A minibinder against a PHR domain-containing protein from Folsomia candida

The binder covered a surface of strands, loops and a short helical stretch on the PHR domain-containing protein of Folsomia candida. The target's Trp126 and Ile130 lay toward one end, Leu142 and Leu143 in the middle, and Pro70 and Trp72 toward the other end, with Arg26, Arg36 and Arg146 alongside. The 65-residue binder met it mainly through its first two helices.

Target sequence: MNNGILKLKDKERTFSRGTVKKDAFRGFGGVTHRIRMKVNRRIGLTRLGFLGPHEANGYYEVTIVIETVPDWRIVLDHKKIGVYAKKGEMFYIEFDGVFTLEANKYYSIGFMLNGPKTGVLELKNWRSVIQVEDNSTVFYFLLGSRQLAELKYVLLDK

Starting binder: MSIEVLREFMRDFKFFMKTMTREELEESLENLEDILDHIDDDSPDNREVKSIMRDIIEIVRERLR

The predicted pose of the binder on its target:
């Protein structure tokens, strides 16, 4: 086993975009939903966390597309990933290893969740725009979708 | 969070909204309105933030027209 992957799992961090809005649910299938963001450090995404089904257990066919912006160059494209999720529980899409985001470069994280309606994020403060983590890591969001509740990541420089 | 950071956001948002889909703009508008509704008017800084947020909201609404 490459020791780099094992050490990265020990250093995994979680960025949370907000909390679940009470008594709200929405479909995120049919079209690609997007969040545009940058981070001030070079990071490796390990997992994307989504809010799960609102009313009952469900099955999702998930498509993920990550693009650099504004040039719209596709840098990751994962289609039709099947995921079973329990009512009220988050589910995750894991990357094979890590997916690198370069510092201060804007990306669009696109997703399509074909399946039952999910919970919805409650985004009522500055955390949906700019969030400081660990005193030195800053995520900048250009708003967008009320899904993709968590980014799990590791720091790649130092 | 400083007003300068919010102005940087506004500049970037206005640039990138040119290629946002209708769905992105609609969900972004929901976010902006929720944030605006939860900022108190109890300081000069908060009043300036709300003013900037209203400007962004109007730009998004015009684009969605």
């Amino acid at each position: 086993m490459n020791n780099g992957i094992l050490k990265l799992k020990d250093k995994e961090r979680t960025f949370s975009r907000g909390t679940v809005k009470k008594d709200a649910f929405r479909g995120f299938g049919g079209v690609t939903h997007r969040i545009r963001m940058k981070v001030n450090r070079r990071i490796g995404l390990t997992r994307l966390g989504f809010l799960g089904p609102h009313e009952a257990n469900g099955y999702y066919e998930v498509t993920i597309v990550i693009e650099t912006v504004p040039d719209w160059r596709i840098v990751l494209d994962h289609k039709k990933i099947g995921v079973y999720a329990k009512k009220g529980e988050m589910f995750y899409i894991e990357f094979d290893g890590v997916f690198t985001l370069e510092a201060n470069k804007y990306y669009s994280i696109g997703f399509m969740l074909n399946g039952p309606k999910t919970g919805v994020l409650e985004l009522k403060n500055w955390r949906s725009v700019i969030q400081v983590e660990d005193n030195s890591t800053v995520f900048y969001f250009l708003l967008g979708s009320r899904q993709l509740a968590e980014l799990k990541y590791v720091l790649l420089d130092k | 969070m400083s007003i300068e950071v919010l102005r940087e956001f506004m500049r970037d948002f206005k640039f990138f909204m040119k290629t946002m889909t209708r769905e992105e703009l609609e969900e972004s508008l929901e976010n902006l309105e929720d944030i605006l509704d939860h900022i108190d008017d109890d300081s000069p800084d908060n009043r300036e933030v709300k003013s900037i947020m209203r400007d962004i909201i109007e730009i998004v609404r015009e684009r969605l027209r």

All structures and binding outcomes here came from computed predictions, and none was measured. Each candidate was made from the parent sequence, the best design up to that point. Edits always refer to the binder, and three-letter names refer to the target unless marked as the binder's.

1. Against the parent sequence, F16T, M20E and H38Y together were predicted to lose heavily on binding. The binder's Phe16 had rested on Val69, Pro70, Tyr106 and Leu142, its Met20 on Arg36 and its His38 on Lys124. No reliable bound arrangement emerged, so the loss of the aromatic ring at 16 was only a suspected cause.

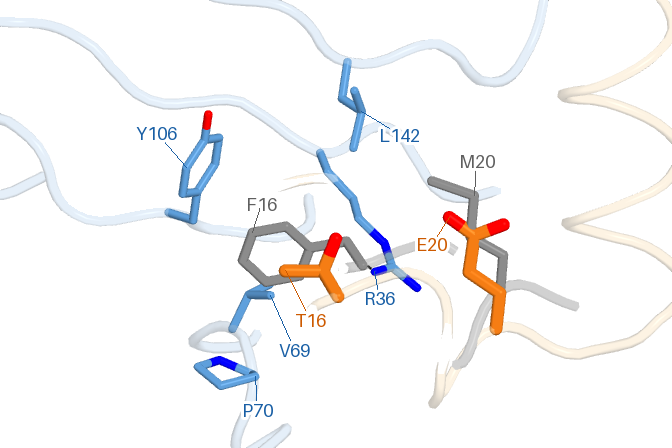
F16T and M20E near Arg36, Val69, Pro70, Tyr106 and Leu142, with old side chains gray, new ones orange and target residues blue. Dashes in these pictures mark polar contacts in a single prediction; some don't hold up in repeat predictions, and the text doesn't count them.

2. The I35Y variant, modelled with the target, seemed no different as a binder. In the second helix, isoleucine had touched Lys124 and Asn125, and tyrosine also reached Leu123, Trp126 and Leu143. The site evidently had room for a ring, but the wider contact brought no clear gain, and the edit was not kept.

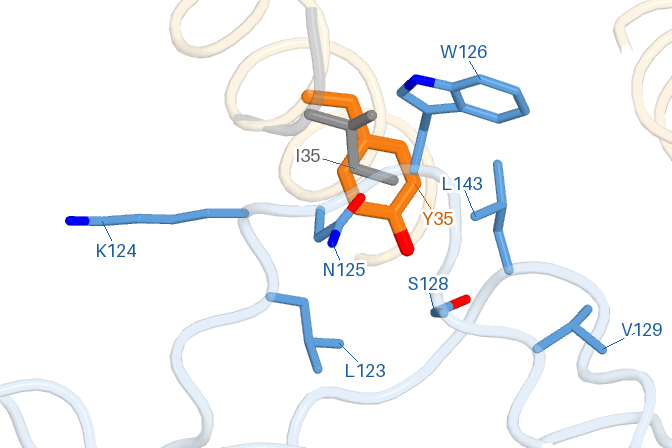
I35Y beside target residues Leu123 to Trp126 and Leu143.

3. E8D, M20I and E30Q were expected to leave the binder less able to bind. Position 8 had no lasting contact either way, and isoleucine at 20 kept Arg36 and added Leu143. Neutral glutamine at 30 gave up salt bridges to Arg26 and Arg146, a plausible source of the loss.

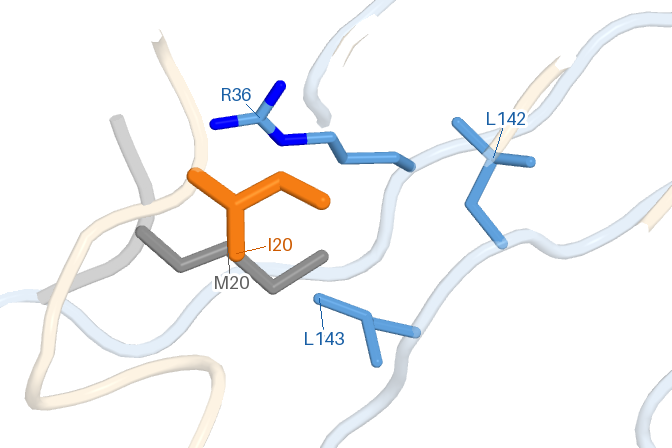
M20I with Arg36, Leu142 and Leu143.

4. Against the parent sequence, V5I was predicted to win on binding, and it was carried forward. Valine in the first helix had lain against Ile130, whereas the larger isoleucine only grazed it. The contacts did not explain the gain.

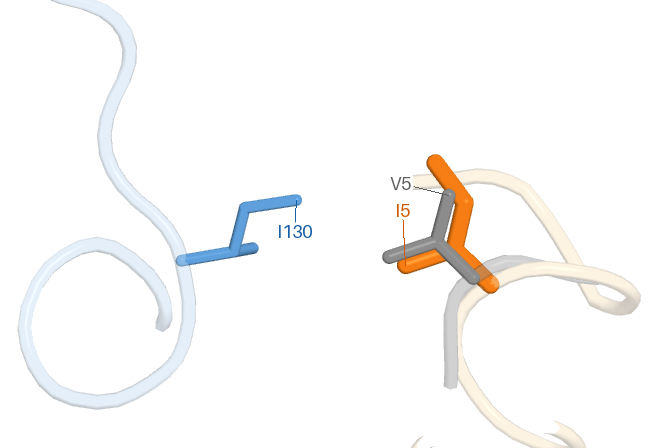
V5I next to Ile130.

5. The S28D, I35L and K50R variant seemed, in the model, to bind about as well as the parent sequence, which was retained. Aspartate at 28 kept serine's hydrogen bond to the Gly144 backbone but left Leu143. Leucine at 35 added Leu123, Asn125 and Val129 to the existing contacts with Lys124 and Trp126. Position 50 stayed clear of the target.

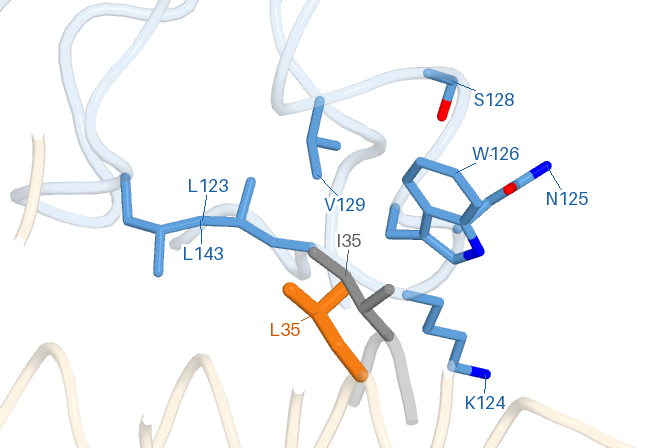
I35L among Leu123 to Trp126, Val129 and Leu143.

6. M20Q was expected to leave the binder far less able to bind. Glutamine still lay against Arg36, but the binder's Glu27 and Ser28 lost hydrogen bonds to the backbone of Arg146 and Gly144. A nonpolar side chain in this loop between the helices may have helped to seat the second helix.

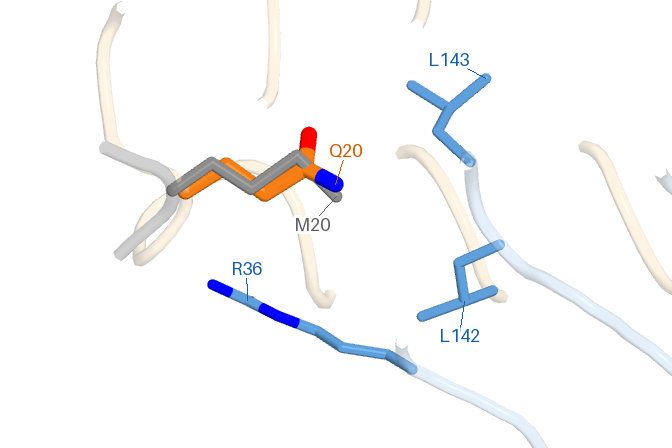
M20Q near Arg36, Leu142 and Leu143.

7. Against the parent sequence, S2D, D34E and V49I were predicted to tie on binding and were not kept. Position 2, previously free, now touched Trp126 and paired with Arg127. The longer acid at 34 kept Arg146 and reached Lys21, but also approached Glu122, whose like charge may have offset the gains. Position 49 stayed on Trp126.

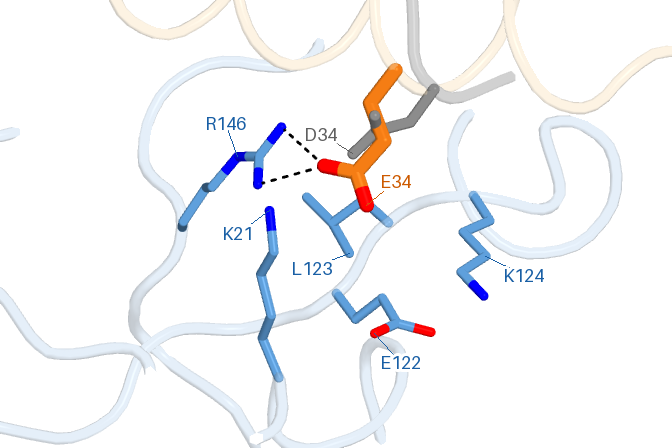
D34E among Lys21, Glu122, Lys124 and Arg146.

8. The F15E, E24Q and E30N variant was modelled as a much weaker binder. The edits removed a ring that had covered Pro70 and two acids that had paired with Arg36, Arg26 and Arg146. The complex could not be placed with confidence, and the three effects could not be separated.

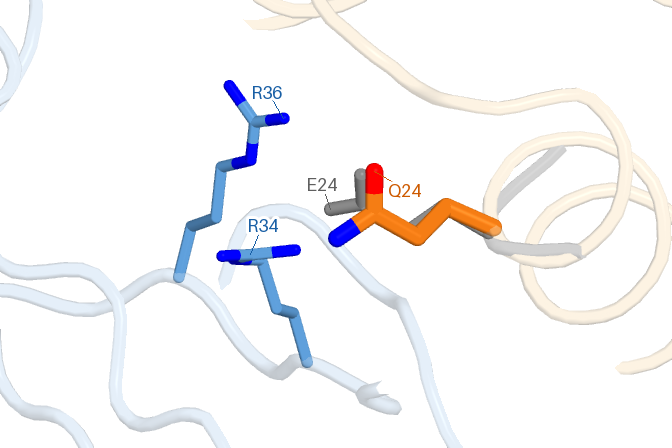
E24Q by Arg34 and Arg36, with the variant laid onto the earlier design's pose.

9. S2D, E23H and S28D were expected to leave the binder better able to bind, and they entered the parent sequence. Aspartate at 2 again met Trp126 and Arg127, and aspartate at 28 held the Gly144 backbone. Histidine at 23 kept glutamate's contact with Val31 and added a hydrogen bond to the Thr32 backbone. Both aspartates had appeared in tied candidates, which hinted at a role for histidine without isolating it.

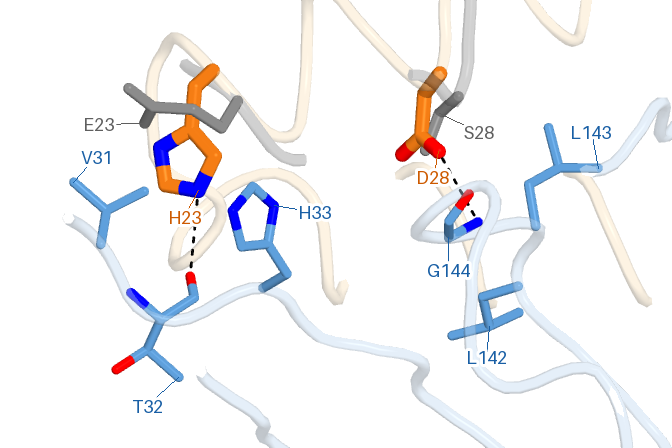
S28D and E23H with Val31, Thr32, His33, Leu143 and Gly144.

10. Against the parent sequence, D12Y, T19S and E27D were predicted to lose by a wide margin. Tyrosine at 12 spread onto Val69 and Pro70 but lost the hydrogen bond to Tyr106, and serine at 19 only brushed Trp72. The shorter acid at 27 still paired with Arg26 but let go of Ser145 and Arg146. The binder also shifted on the target.

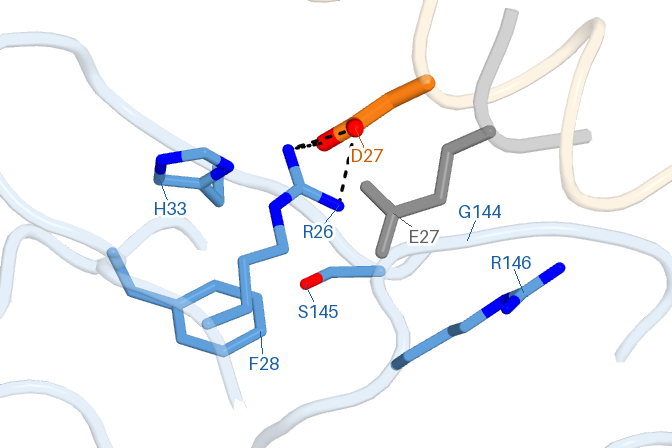
E27D near Arg26, His33, Ser145 and Arg146.

11. The I5L, E27K and E30V variant seemed a far weaker binder when modelled. Leucine at 5 left Gln131 and made only glancing contacts. Lysine at 27 replaced a salt bridge to Arg26 with a like charge, and valine at 30 could pair with neither Arg26 nor Arg146. Poorer charge matching was the likely explanation.

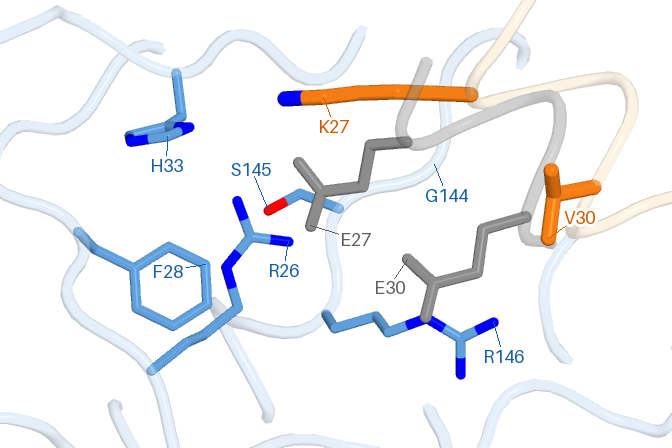
E27K and E30V facing Arg26, Ser145 and Arg146.

12. D2R, L6Y and M20Y were expected to leave the binder less able to bind. Arginine at 2 lost Trp126 and the salt bridge to Arg127, as might be expected of two positive groups. Tyrosine at 6 lost leucine's contact with Trp126, while tyrosine at 20 remained on Arg36.

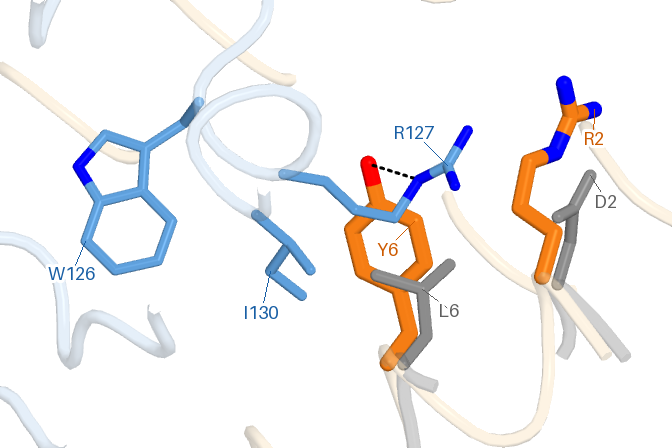
L6Y and D2R near Trp126, Arg127 and Ile130.

13. Against the parent sequence, E30K, L32I and H38R were predicted to lose heavily. Isoleucine at 32 stayed on Leu143, and arginine at 38 gained a salt bridge to Glu122. That apparently could not make up for the charge reversal at 30, which broke the pairings with Arg26 and Arg146.

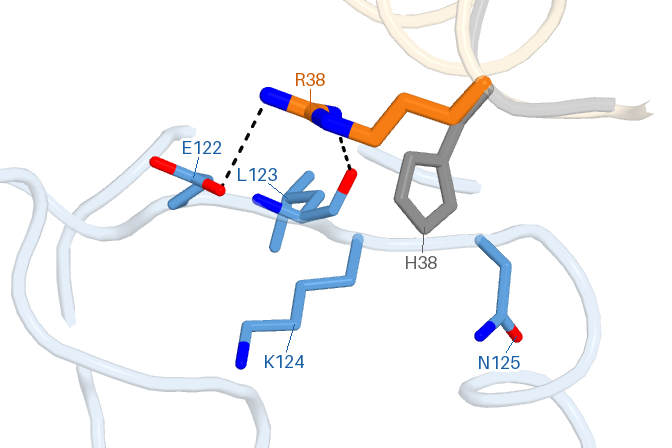
H38R with Glu122, Lys124 and Asn125.

14. The E27R variant, modelled with the target, seemed a much weaker binder. Glutamate had paired with Arg26, touched Ser145 and hydrogen-bonded to the Arg146 backbone. Arginine lost all of this and set a positive charge beside Arg26. Together with the earlier aspartate and lysine, this single edit suggested a need for negative charge and probably for glutamate's reach.

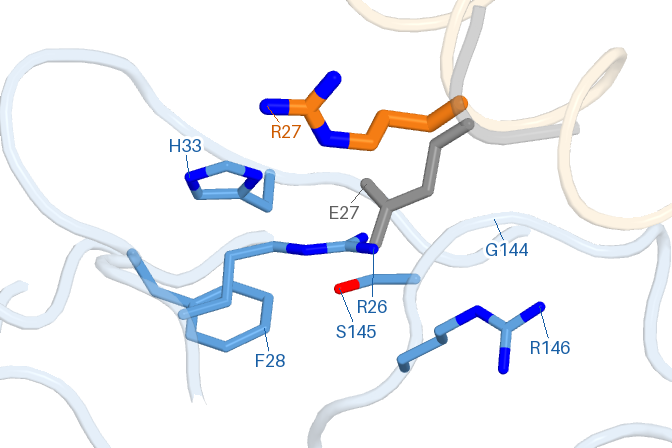
E27R facing Arg26, Ser145 and Arg146.

15. D2L, L6W and I39M were expected to leave the binder less able to bind. Leucine at 2 kept Trp126 but could not pair with Arg127, and methionine at 39 lost touch with Trp126. Tryptophan at 6 kept Trp126 and added Val129, which apparently did not compensate.

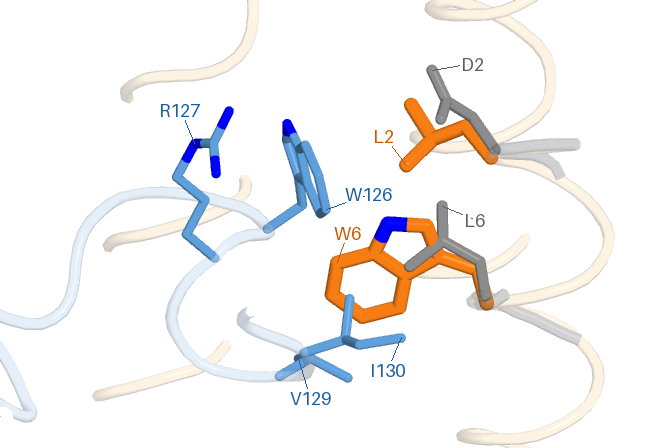
L6W and D2L by Trp126, Arg127, Val129 and Ile130.

16. Against the parent sequence, L6M, D34E and I35L were predicted to win, and all were carried forward. Flexible methionine at 6 added Ile130 to its contact with Trp126. Glutamate at 34 paired with Lys21 as well as Arg146, although the binder's Glu30 lost Arg146, and leucine at 35 added Leu123. The last two edits had featured in ties, so the gain may have come from methionine or from the combination.

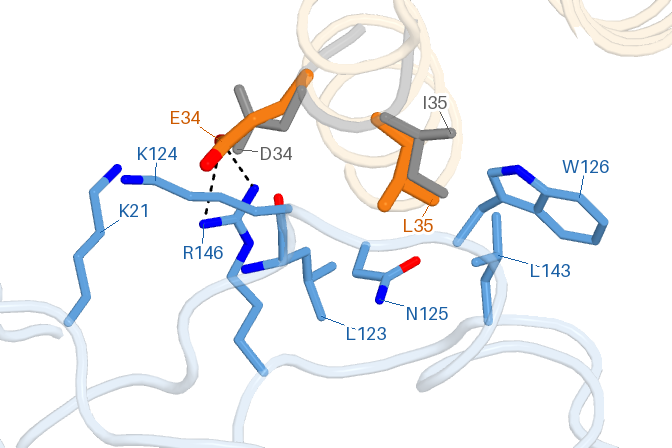
I35L and D34E among Lys21, Leu123, Lys124, Trp126 and Arg146.

17. The H38G variant seemed no different as a binder in the model, and it was not kept. Removing the side chain ended its contact with Lys124, which the binder's Leu35 also left. These contacts at the end of the second helix appeared to contribute little.

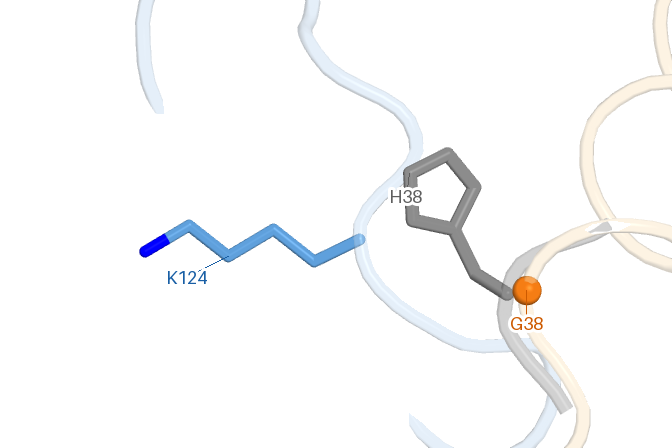
H38G beside Lys124.

18. D2G, E24S and E30F were expected to leave the binder far less able to bind. Glycine at 2 lost Arg127, serine at 24 lost Arg34 and Arg36, and phenylalanine at 30 lay on Arg146 without pairing with Arg26. Each edit removed an acid from an arginine partner, which probably explained their joint cost.

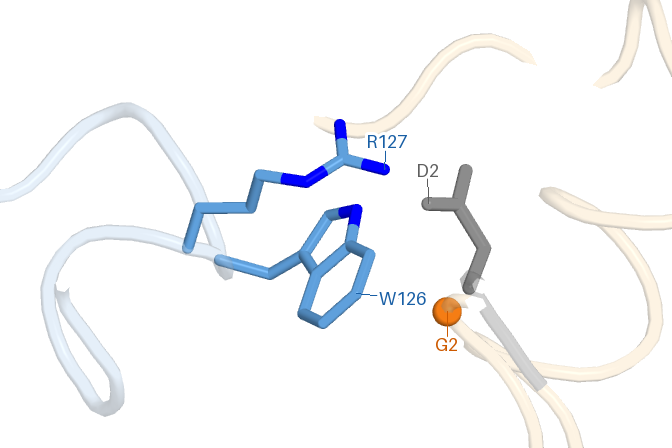
D2G near Trp126 and Arg127.

The best design was candidate 16, which carried S2D, V5I, L6M, E23H, S28D, D34E and I35L. Its interface was modelled with confidence, and it was predicted to bind far better than the starting binder.

Final binder: MDIEIMREFMRDFKFFMKTMTRHELEEDLENLEELLDHIDDDSPDNREVKSIMRDIIEIVRERLR

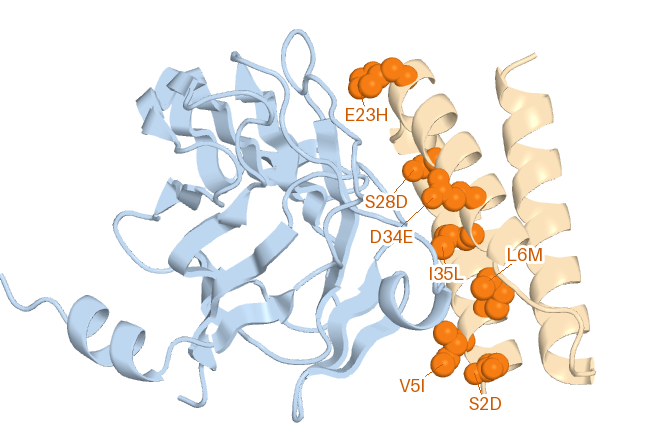
The final complex, with the target pale blue, the binder pale orange and side chains that differ from the start as orange spheres.

The predictions favored a binder that covered the target's nonpolar patches and met its positive residues with acids. Single edits gave the clearest support, to the binder's Glu27 by Arg26 and Arg146, Met20 against Arg36, and Ile5 near Ile130. Combined edits pointed to acids at binder positions 2, 24, 30 and 34, facing Arg127, Arg36, Arg26 and Lys21 with Arg146 respectively, and to histidine at 23 by the Thr32 backbone. The best model also placed the binder's Phe9 and Leu32 on Leu143, its Phe15 and Phe16 on Pro70, and its Met6 and Leu35 on Trp126. Positions 35 and 38 tolerated change. The predictions disfavored positive charge at 27 and glutamine at 20 and, less certainly, the loss of the acids at 2, 24 or 30, aromatic rings at 6, and polar replacements at 15 or 16.